Scientist: The binder covers a mostly helical surface of a bacterial HPt domain-containing protein, where hydrophobic side chains lie among charged ones.

The target sequence is MPTPDTTSPDRITVSIDRDLEDIVPIFLANRGKDVRTLRESLERKDFETIRMLGHRMKGDGGGYGFHTVSEIGGALELAAGRHDSPAIERLTHQLEDFLARVSVVYR

The starting binder, a nanobody, is QVQLVESGGGLVQPGGSLRLSCAASGFTFSNYAMNWVRQPPGKGLEWVSGIHPKGKFKTYADSVEGRFTIIRDNDKKMVYLQMTSLKTEDTAVYYCAKDHEEFGFGGGYVEDFDSEGQGTQVTVSS

Predicted complex (target, then binder):
Amino acid sequence: MPTPDTTSPDRITVSIDRDLEDIVPIFLANRGKDVRTLRESLERKDFETIRMLGHRMKGDGGGYGFHTVSEIGGALELAAGRHDSPAIERLTHQLEDFLARVSVVYR
Amino acid sequence: QVQLVESGGGLVQPGGSLRLSCAASGFTFSNYAMNWVRQPPGKGLEWVSGIHPKGKFKTYADSVEGRFTIIRDNDKKMVYLQMTSLKTEDTAVYYCAKDHEEFGFGGGYVEDFDSEGQGTQVTVSS
Repeated sequence: MPTPDTTSPDRITVSIDRDLEDIVPIFLANRGKDVRTLRESLERKDFETIRMLGHRMKGDGGGYGFHTVSEIGGALELAAGRHDSPAIERLTHQLEDFLARVSVVYR
Repeated sequence: QVQLVESGGGLVQPGGSLRLSCAASGFTFSNYAMNWVRQPPGKGLEWVSGIHPKGKFKTYADSVEGRFTIIRDNDKKMVYLQMTSLKTEDTAVYYCAKDHEEFGFGGGYVEDFDSEGQGTQVTVSS
């Protein structure tokens, strides 16, 4: 009968260029603000703000090497375009969960 | 106060070249992506090109890719647009624009940027 060892953290490791080390904390803090903006905008049914924020997140995430952020951003943009509130809520939670679990290593 | 001063426009023939300059002041230049946007005669603004705050990545509108090069000099607080193979449809007032967000790197939407300068006129005509 196996005895599992589950002490390993449930983290999402992202490898980022060391030249970006002083930028990354600010970038991630801004994504935390985005979670709040998304929730507030969804409450108001302000899909245009969500679409624009999704578009920026897609580009910024890709540019800095945070591909999960980029994918969530692209999906938010599309969901906002179709006024899909359940998808936006789910994607906002995914972003929040990623930010809580991300662990950055610099190369 | 944020100030962006564009220069280097002029009249050129199709196929010609120009280099636009933008002098920036009033903000921490190296923390913001910089962009070029343009306004063709009788039309709205359209995004042309963007460059990462540290110069690490560059983006271009499809209509200018391969012909235009964006460059920044963070020590001099300058951004440039090197234009080659100019076409009559490149005729526009060109504006330098600062990204809204510190360390943002948006692109493709003019709503993402502040355009503060008077712009510089580029006219491509036979």

Colleague: Every structure and binding effect here is computed, not measured. Numbering is sequential along each chain, with no antibody scheme. Each design mutates the baseline, the best binder so far, and only improvements carry forward.

Scientist: Does Asn31→Ile, in the binder's CDR1 loop, weaken the interaction?

Colleague: No, the predicted interaction tightens, making this the baseline. Neither residue steadily touches the target, so the effect may be indirect. Binder Lys54 gains a hydrogen bond to the backbone of target Asp19, and binder Glu101 a salt bridge to target Arg56.

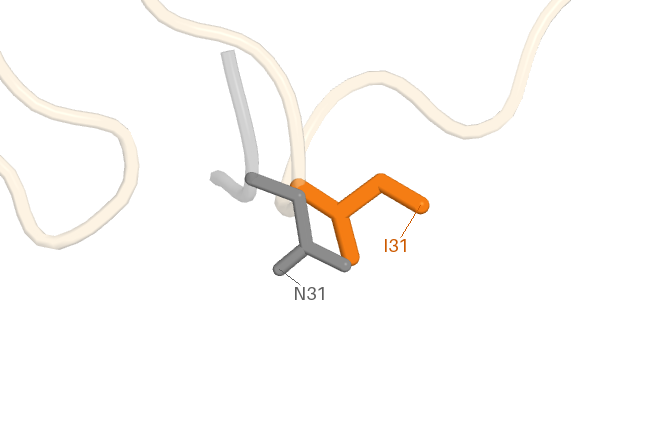
Asn31→Ile, with the old side chain gray and the new one orange; target residues, otherwise blue, are too distant to appear. Each close-up shows one of several predicted models, with close polar atoms joined by dashes; only those that persist from model to model count as bonds in the text.

Scientist: Which direction does affinity move with His52→Tyr, in CDR2?

Colleague: Sharply downward, in the prediction. Histidine hydrogen-bonds to target Tyr64. Tyrosine rests against target Leu20, Ile23 and Tyr64 but loses that bond, and binder Lys54 loses its bond to target Asp19. The larger ring may displace the loop.

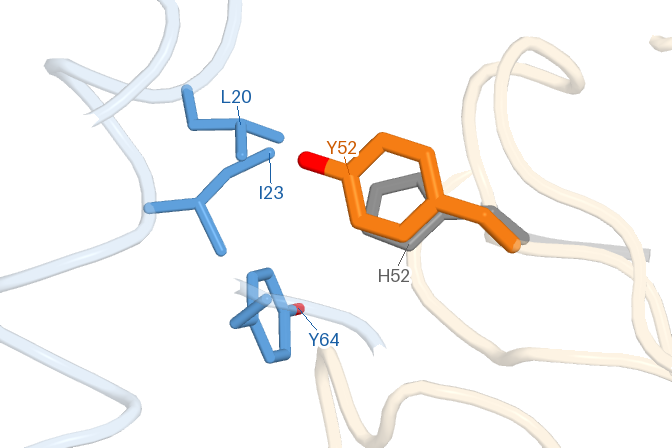
His52→Tyr with target Leu20, Ile23 and Tyr64.

Scientist: Should I prioritize His100→Asp with Phe103→Met, both in CDR3?

Colleague: No, predicted binding falls steeply. Aspartate gives up histidine's contact with target Arg56, while methionine keeps phenylalanine's contacts with target Ile23 and Ile26. Binder His52 also loses its hydrogen bond. This design alone cannot apportion the blame.

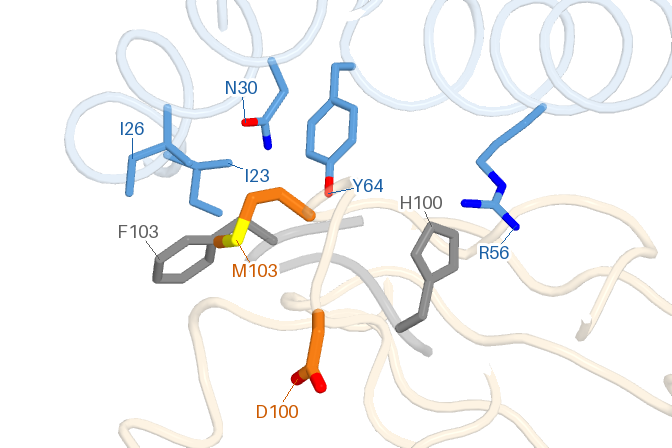
His100→Asp and Phe103→Met with target Ile23, Ile26, Asn30, Arg56 and Tyr64.

Scientist: Do Pro53→Val in CDR2 and Gly104→Ser in CDR3 weaken the interaction?

Colleague: No, the modelled interaction tightens, and both join the baseline. Valine grazes target Ile23, where proline has no steady contact. Serine, like glycine, only brushes target Asp60 and Tyr64. Binder Lys56 and Phe57 gain contacts with target Asp19 and Asp17 respectively, though some CDR3 contacts disappear. CDR2 may sit better, but neither mutation can take individual credit.

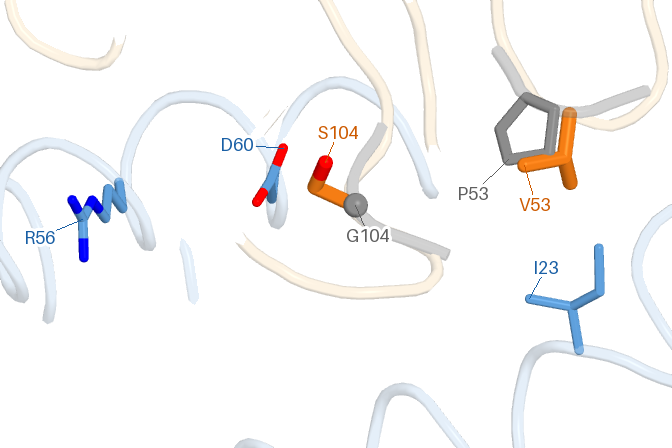
Pro53→Val and Gly104→Ser with target Ile23, Arg56 and Asp60.

Scientist: Which way does affinity move with Lys56→Arg, in CDR2?

Colleague: Predicted affinity stays about level, so lysine remains. It forms a salt bridge with target Asp19, and arginine bridges to target Asp17 as well. The extra pairing may barely repay the cost of shedding water.

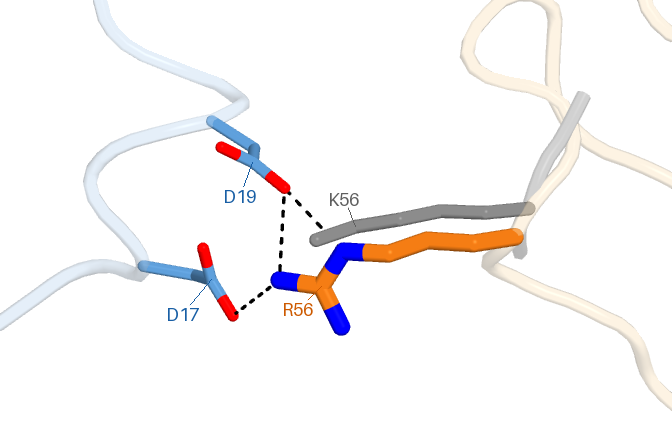
Binder Lys56→Arg with target Asp17 and Asp19.

Scientist: Is the neighboring Phe57→Glu one to prioritize?

Colleague: No, expected binding falls. The ring lies against target Asp17, Asp19 and Leu20, whereas glutamate makes no lasting contact. Those aspartates probably repel its negative charge.

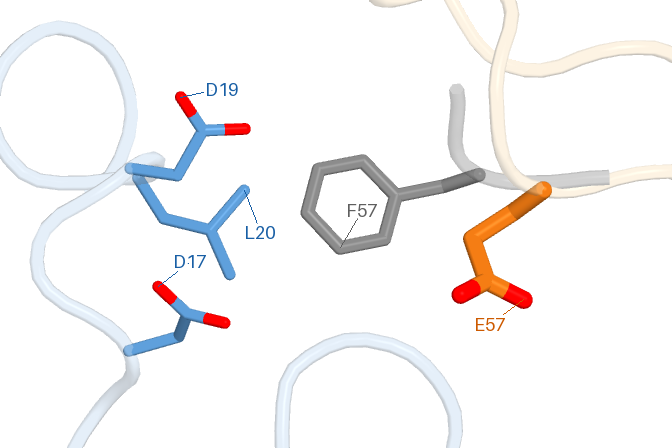
Phe57→Glu with target Asp17, Asp19 and Leu20.

Scientist: Does Ser104→Thr weaken the interaction?

Colleague: No, the computed interaction is essentially unaffected, and serine stays. Threonine's added methyl group comes with fuller contact with target Asp60, and binder Glu101 regains a hydrogen bond to target Asn30, without evident benefit.

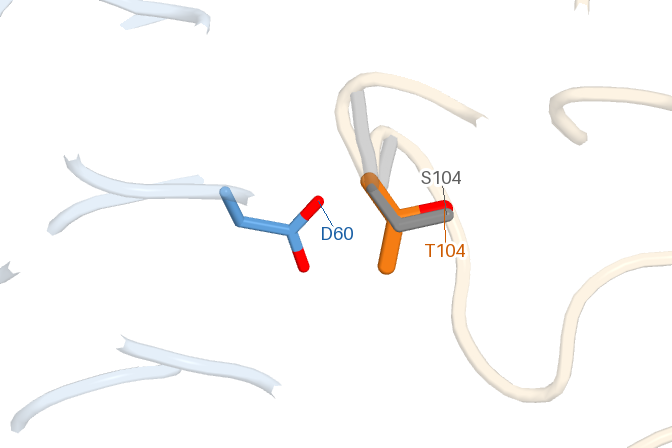
Ser104→Thr with target Asp60.

Scientist: Where does affinity go with Phe103→Gln?

Colleague: Far downward, as predicted by the model. Glutamine still touches target Ile23 and Ile26 and preserves the backbone hydrogen bond with target Tyr64. A polar amide is presumably a poor substitute for an aromatic ring against those hydrophobic side chains.

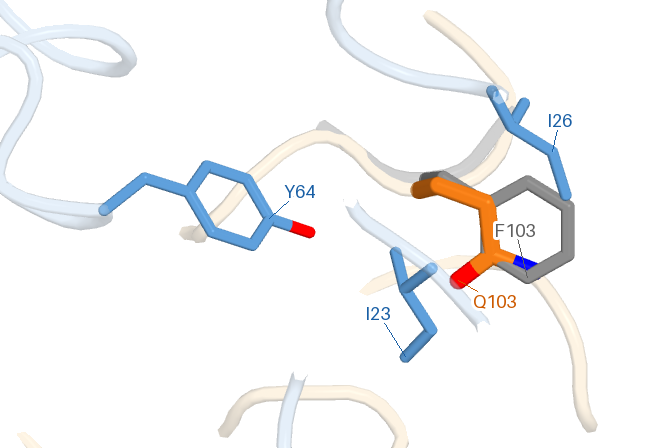
Phe103→Gln with target Ile23, Ile26 and Tyr64.

Scientist: Should I prioritize Phe103→Met on its own?

Colleague: No, modelled binding drops sharply. Methionine is hydrophobic and keeps the same target partners, so the contacts alone don't explain it. Perhaps a flexible chain cannot match the ring's broad, rigid face.

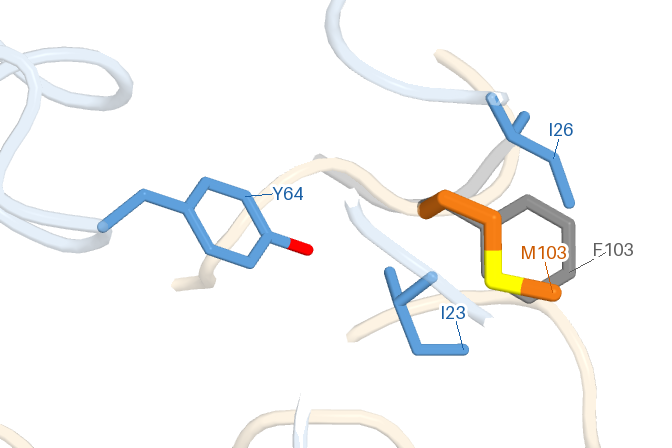
Phe103→Met with target Ile23, Ile26 and Tyr64.

Scientist: Does Glu101→Tyr, in CDR3, weaken the interaction?

Colleague: Yes, it is predicted to. Glutamate touches target Asn30 and forms a salt bridge with target Arg31. Tyrosine instead leans on target Arg56, which loses its contacts with binder His100 and Asp112. Those losses seem to outweigh removing a negative charge near target Asp60.

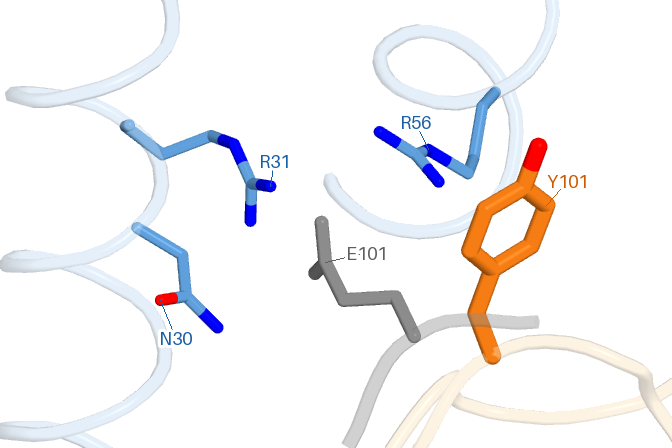
Glu101→Tyr with target Asn30, Arg31 and Arg56.

Scientist: Which direction does affinity take with Phe103→Ile?

Colleague: Computed affinity heads steeply downward. Isoleucine retains the contacts with target Ile23, Ile26 and Tyr64, while binder Glu101 slips off target Asn30. A smaller, branched side chain may cover this patch less well.

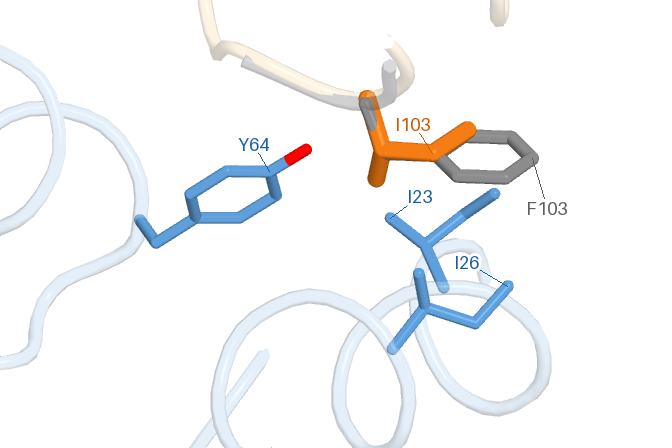
Phe103→Ile with target Ile23, Ile26 and Tyr64.

Scientist: Should Ser104→Lys be a priority?

Colleague: No, predicted binding falls. Where serine skims target Asp60, lysine forms a salt bridge with it, but also brings positive charge near target Arg31. Repulsion or crowding may cost more than the bridge provides.

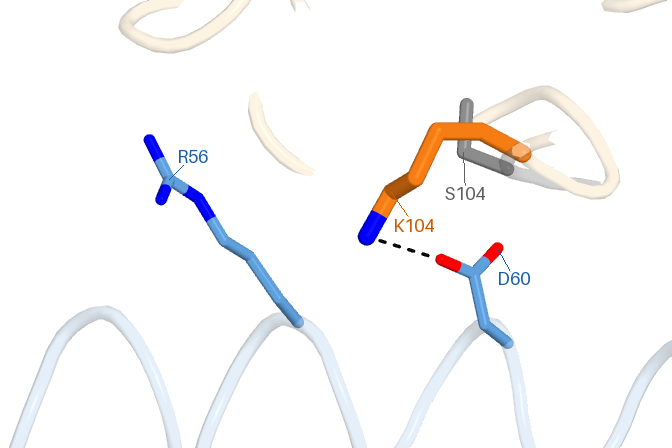
Ser104→Lys with target Arg56 and Asp60.

Scientist: Does His100→Lys with Phe103→Gly weaken the interaction?

Colleague: Yes, greatly, in the prediction. Glycine keeps the backbone bond with target Tyr64 but has no side chain to cover target Ile23 and Ile26. Lysine loses histidine's contact with target Arg56, possibly through charge repulsion. Either could contribute.

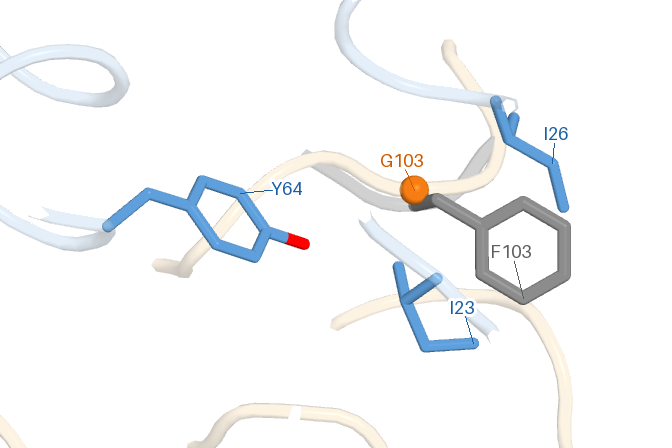
Phe103→Gly with target Ile23, Ile26 and Tyr64.

Scientist: How does affinity move with Phe103→Met plus Ser104→His?

Colleague: Expected affinity goes far down. Histidine reaches further than serine, touching target Arg56 and hydrogen-bonding to target Asp60, while methionine keeps the ring's partners. Since methionine alone also fares very poorly, the added contacts apparently cannot compensate.

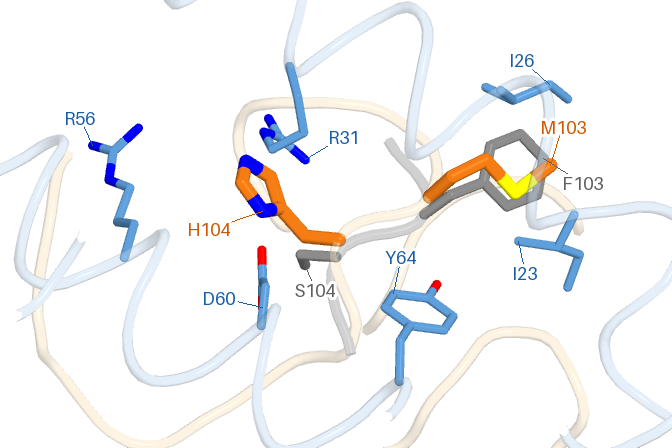
Phe103→Met and Ser104→His with target Ile23, Ile26, Arg31, Arg56, Asp60 and Tyr64.

Scientist: Should I favor Phe103→Leu when choosing binders to make?

Colleague: No, computed binding falls a long way. Leucine meets the same target residues as phenylalanine, though binder Asp112 fits less closely against target Arg56. Again, hydrophobicity seems insufficient without the ring's size or shape.

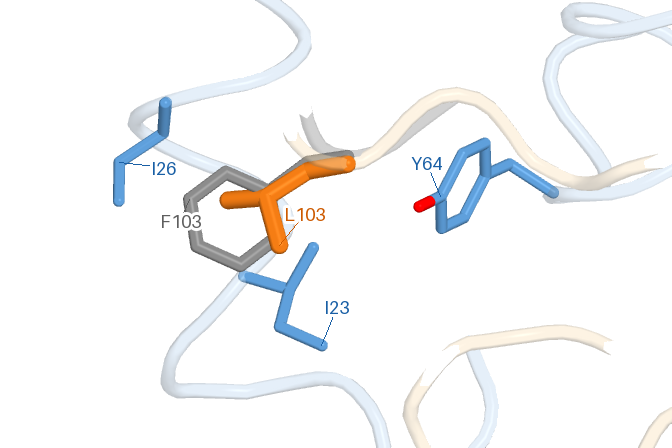
Phe103→Leu with target Ile23, Ile26 and Tyr64.

Scientist: Does Glu102→Pro with Phe103→Gly loosen the interaction?

Colleague: Yes, the modelled interaction is much weaker. Proline, like glutamate, only grazes target Ile26 and Asn30, while glycine abandons target Ile23 and Ile26. The missing ring is a plausible cause, but proline's backbone constraint isn't examined separately.

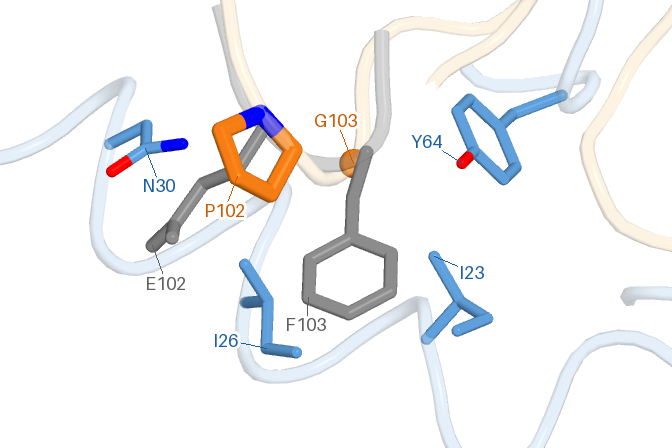
Glu102→Pro and Phe103→Gly with target Ile23, Ile26, Asn30 and Tyr64.

Scientist: Which way does affinity go with Lys54→Asn and His100→Tyr?

Colleague: Downward, the prediction says. Asparagine loses lysine's salt bridge to target Asp22 and its contact with target Ile23, merely brushing target Asp19 and Leu20. Tyrosine stays against target Arg56 and adds a hydrogen bond to target Asp60. The lost bridge may matter most, but neither mutation is isolated.

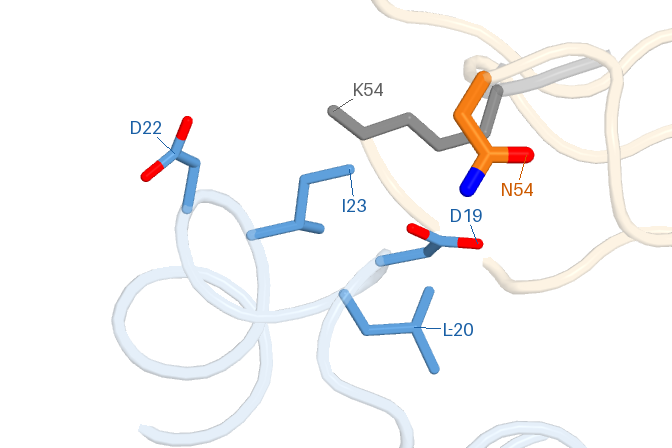
Lys54→Asn with target Asp19, Leu20, Asp22 and Ile23.

Scientist: Which design is best overall?

Colleague: The one carrying Asn31→Ile, Pro53→Val and Gly104→Ser. It is predicted to bind far better than the starting nanobody, with moderate confidence in the modelled interface.

Its sequence is QVQLVESGGGLVQPGGSLRLSCAASGFTFSIYAMNWVRQPPGKGLEWVSGIHVKGKFKTYADSVEGRFTIIRDNDKKMVYLQMTSLKTEDTAVYYCAKDHEEFSFGGGYVEDFDSEGQGTQVTVSS

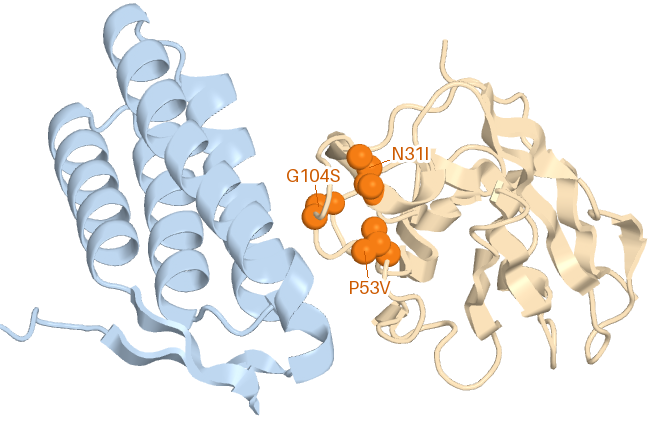
The final complex, with the target pale blue, the binder pale orange and the side chains changed from the start as orange spheres.

Scientist: So what does this target want from a binder?

Colleague: The predictions most clearly favor binder Phe103 against target Ile23 and Ile26. Aliphatic and polar replacements fare much worse, and other aromatics are untested. In the binder's CDR2, they favor His52 hydrogen-bonding to target Tyr64, Phe57 lying over target Asp17, Asp19 and Leu20, and either lysine or arginine at 56 near target Asp19. Binder Lys54, paired with target Asp22, is probably worth keeping.

In CDR3, they favor acidic Glu101 facing target Arg31, and a small serine or threonine at 104. The best design also holds binder His100 and Asp112 against target Arg56. In the binder, avoid tyrosine at 52 or 101, glutamate at 57 and lysine at 104. An added salt bridge or hydrogen bond does not by itself ensure better predicted binding, and the gains here come from mutations at positions that scarcely meet the target.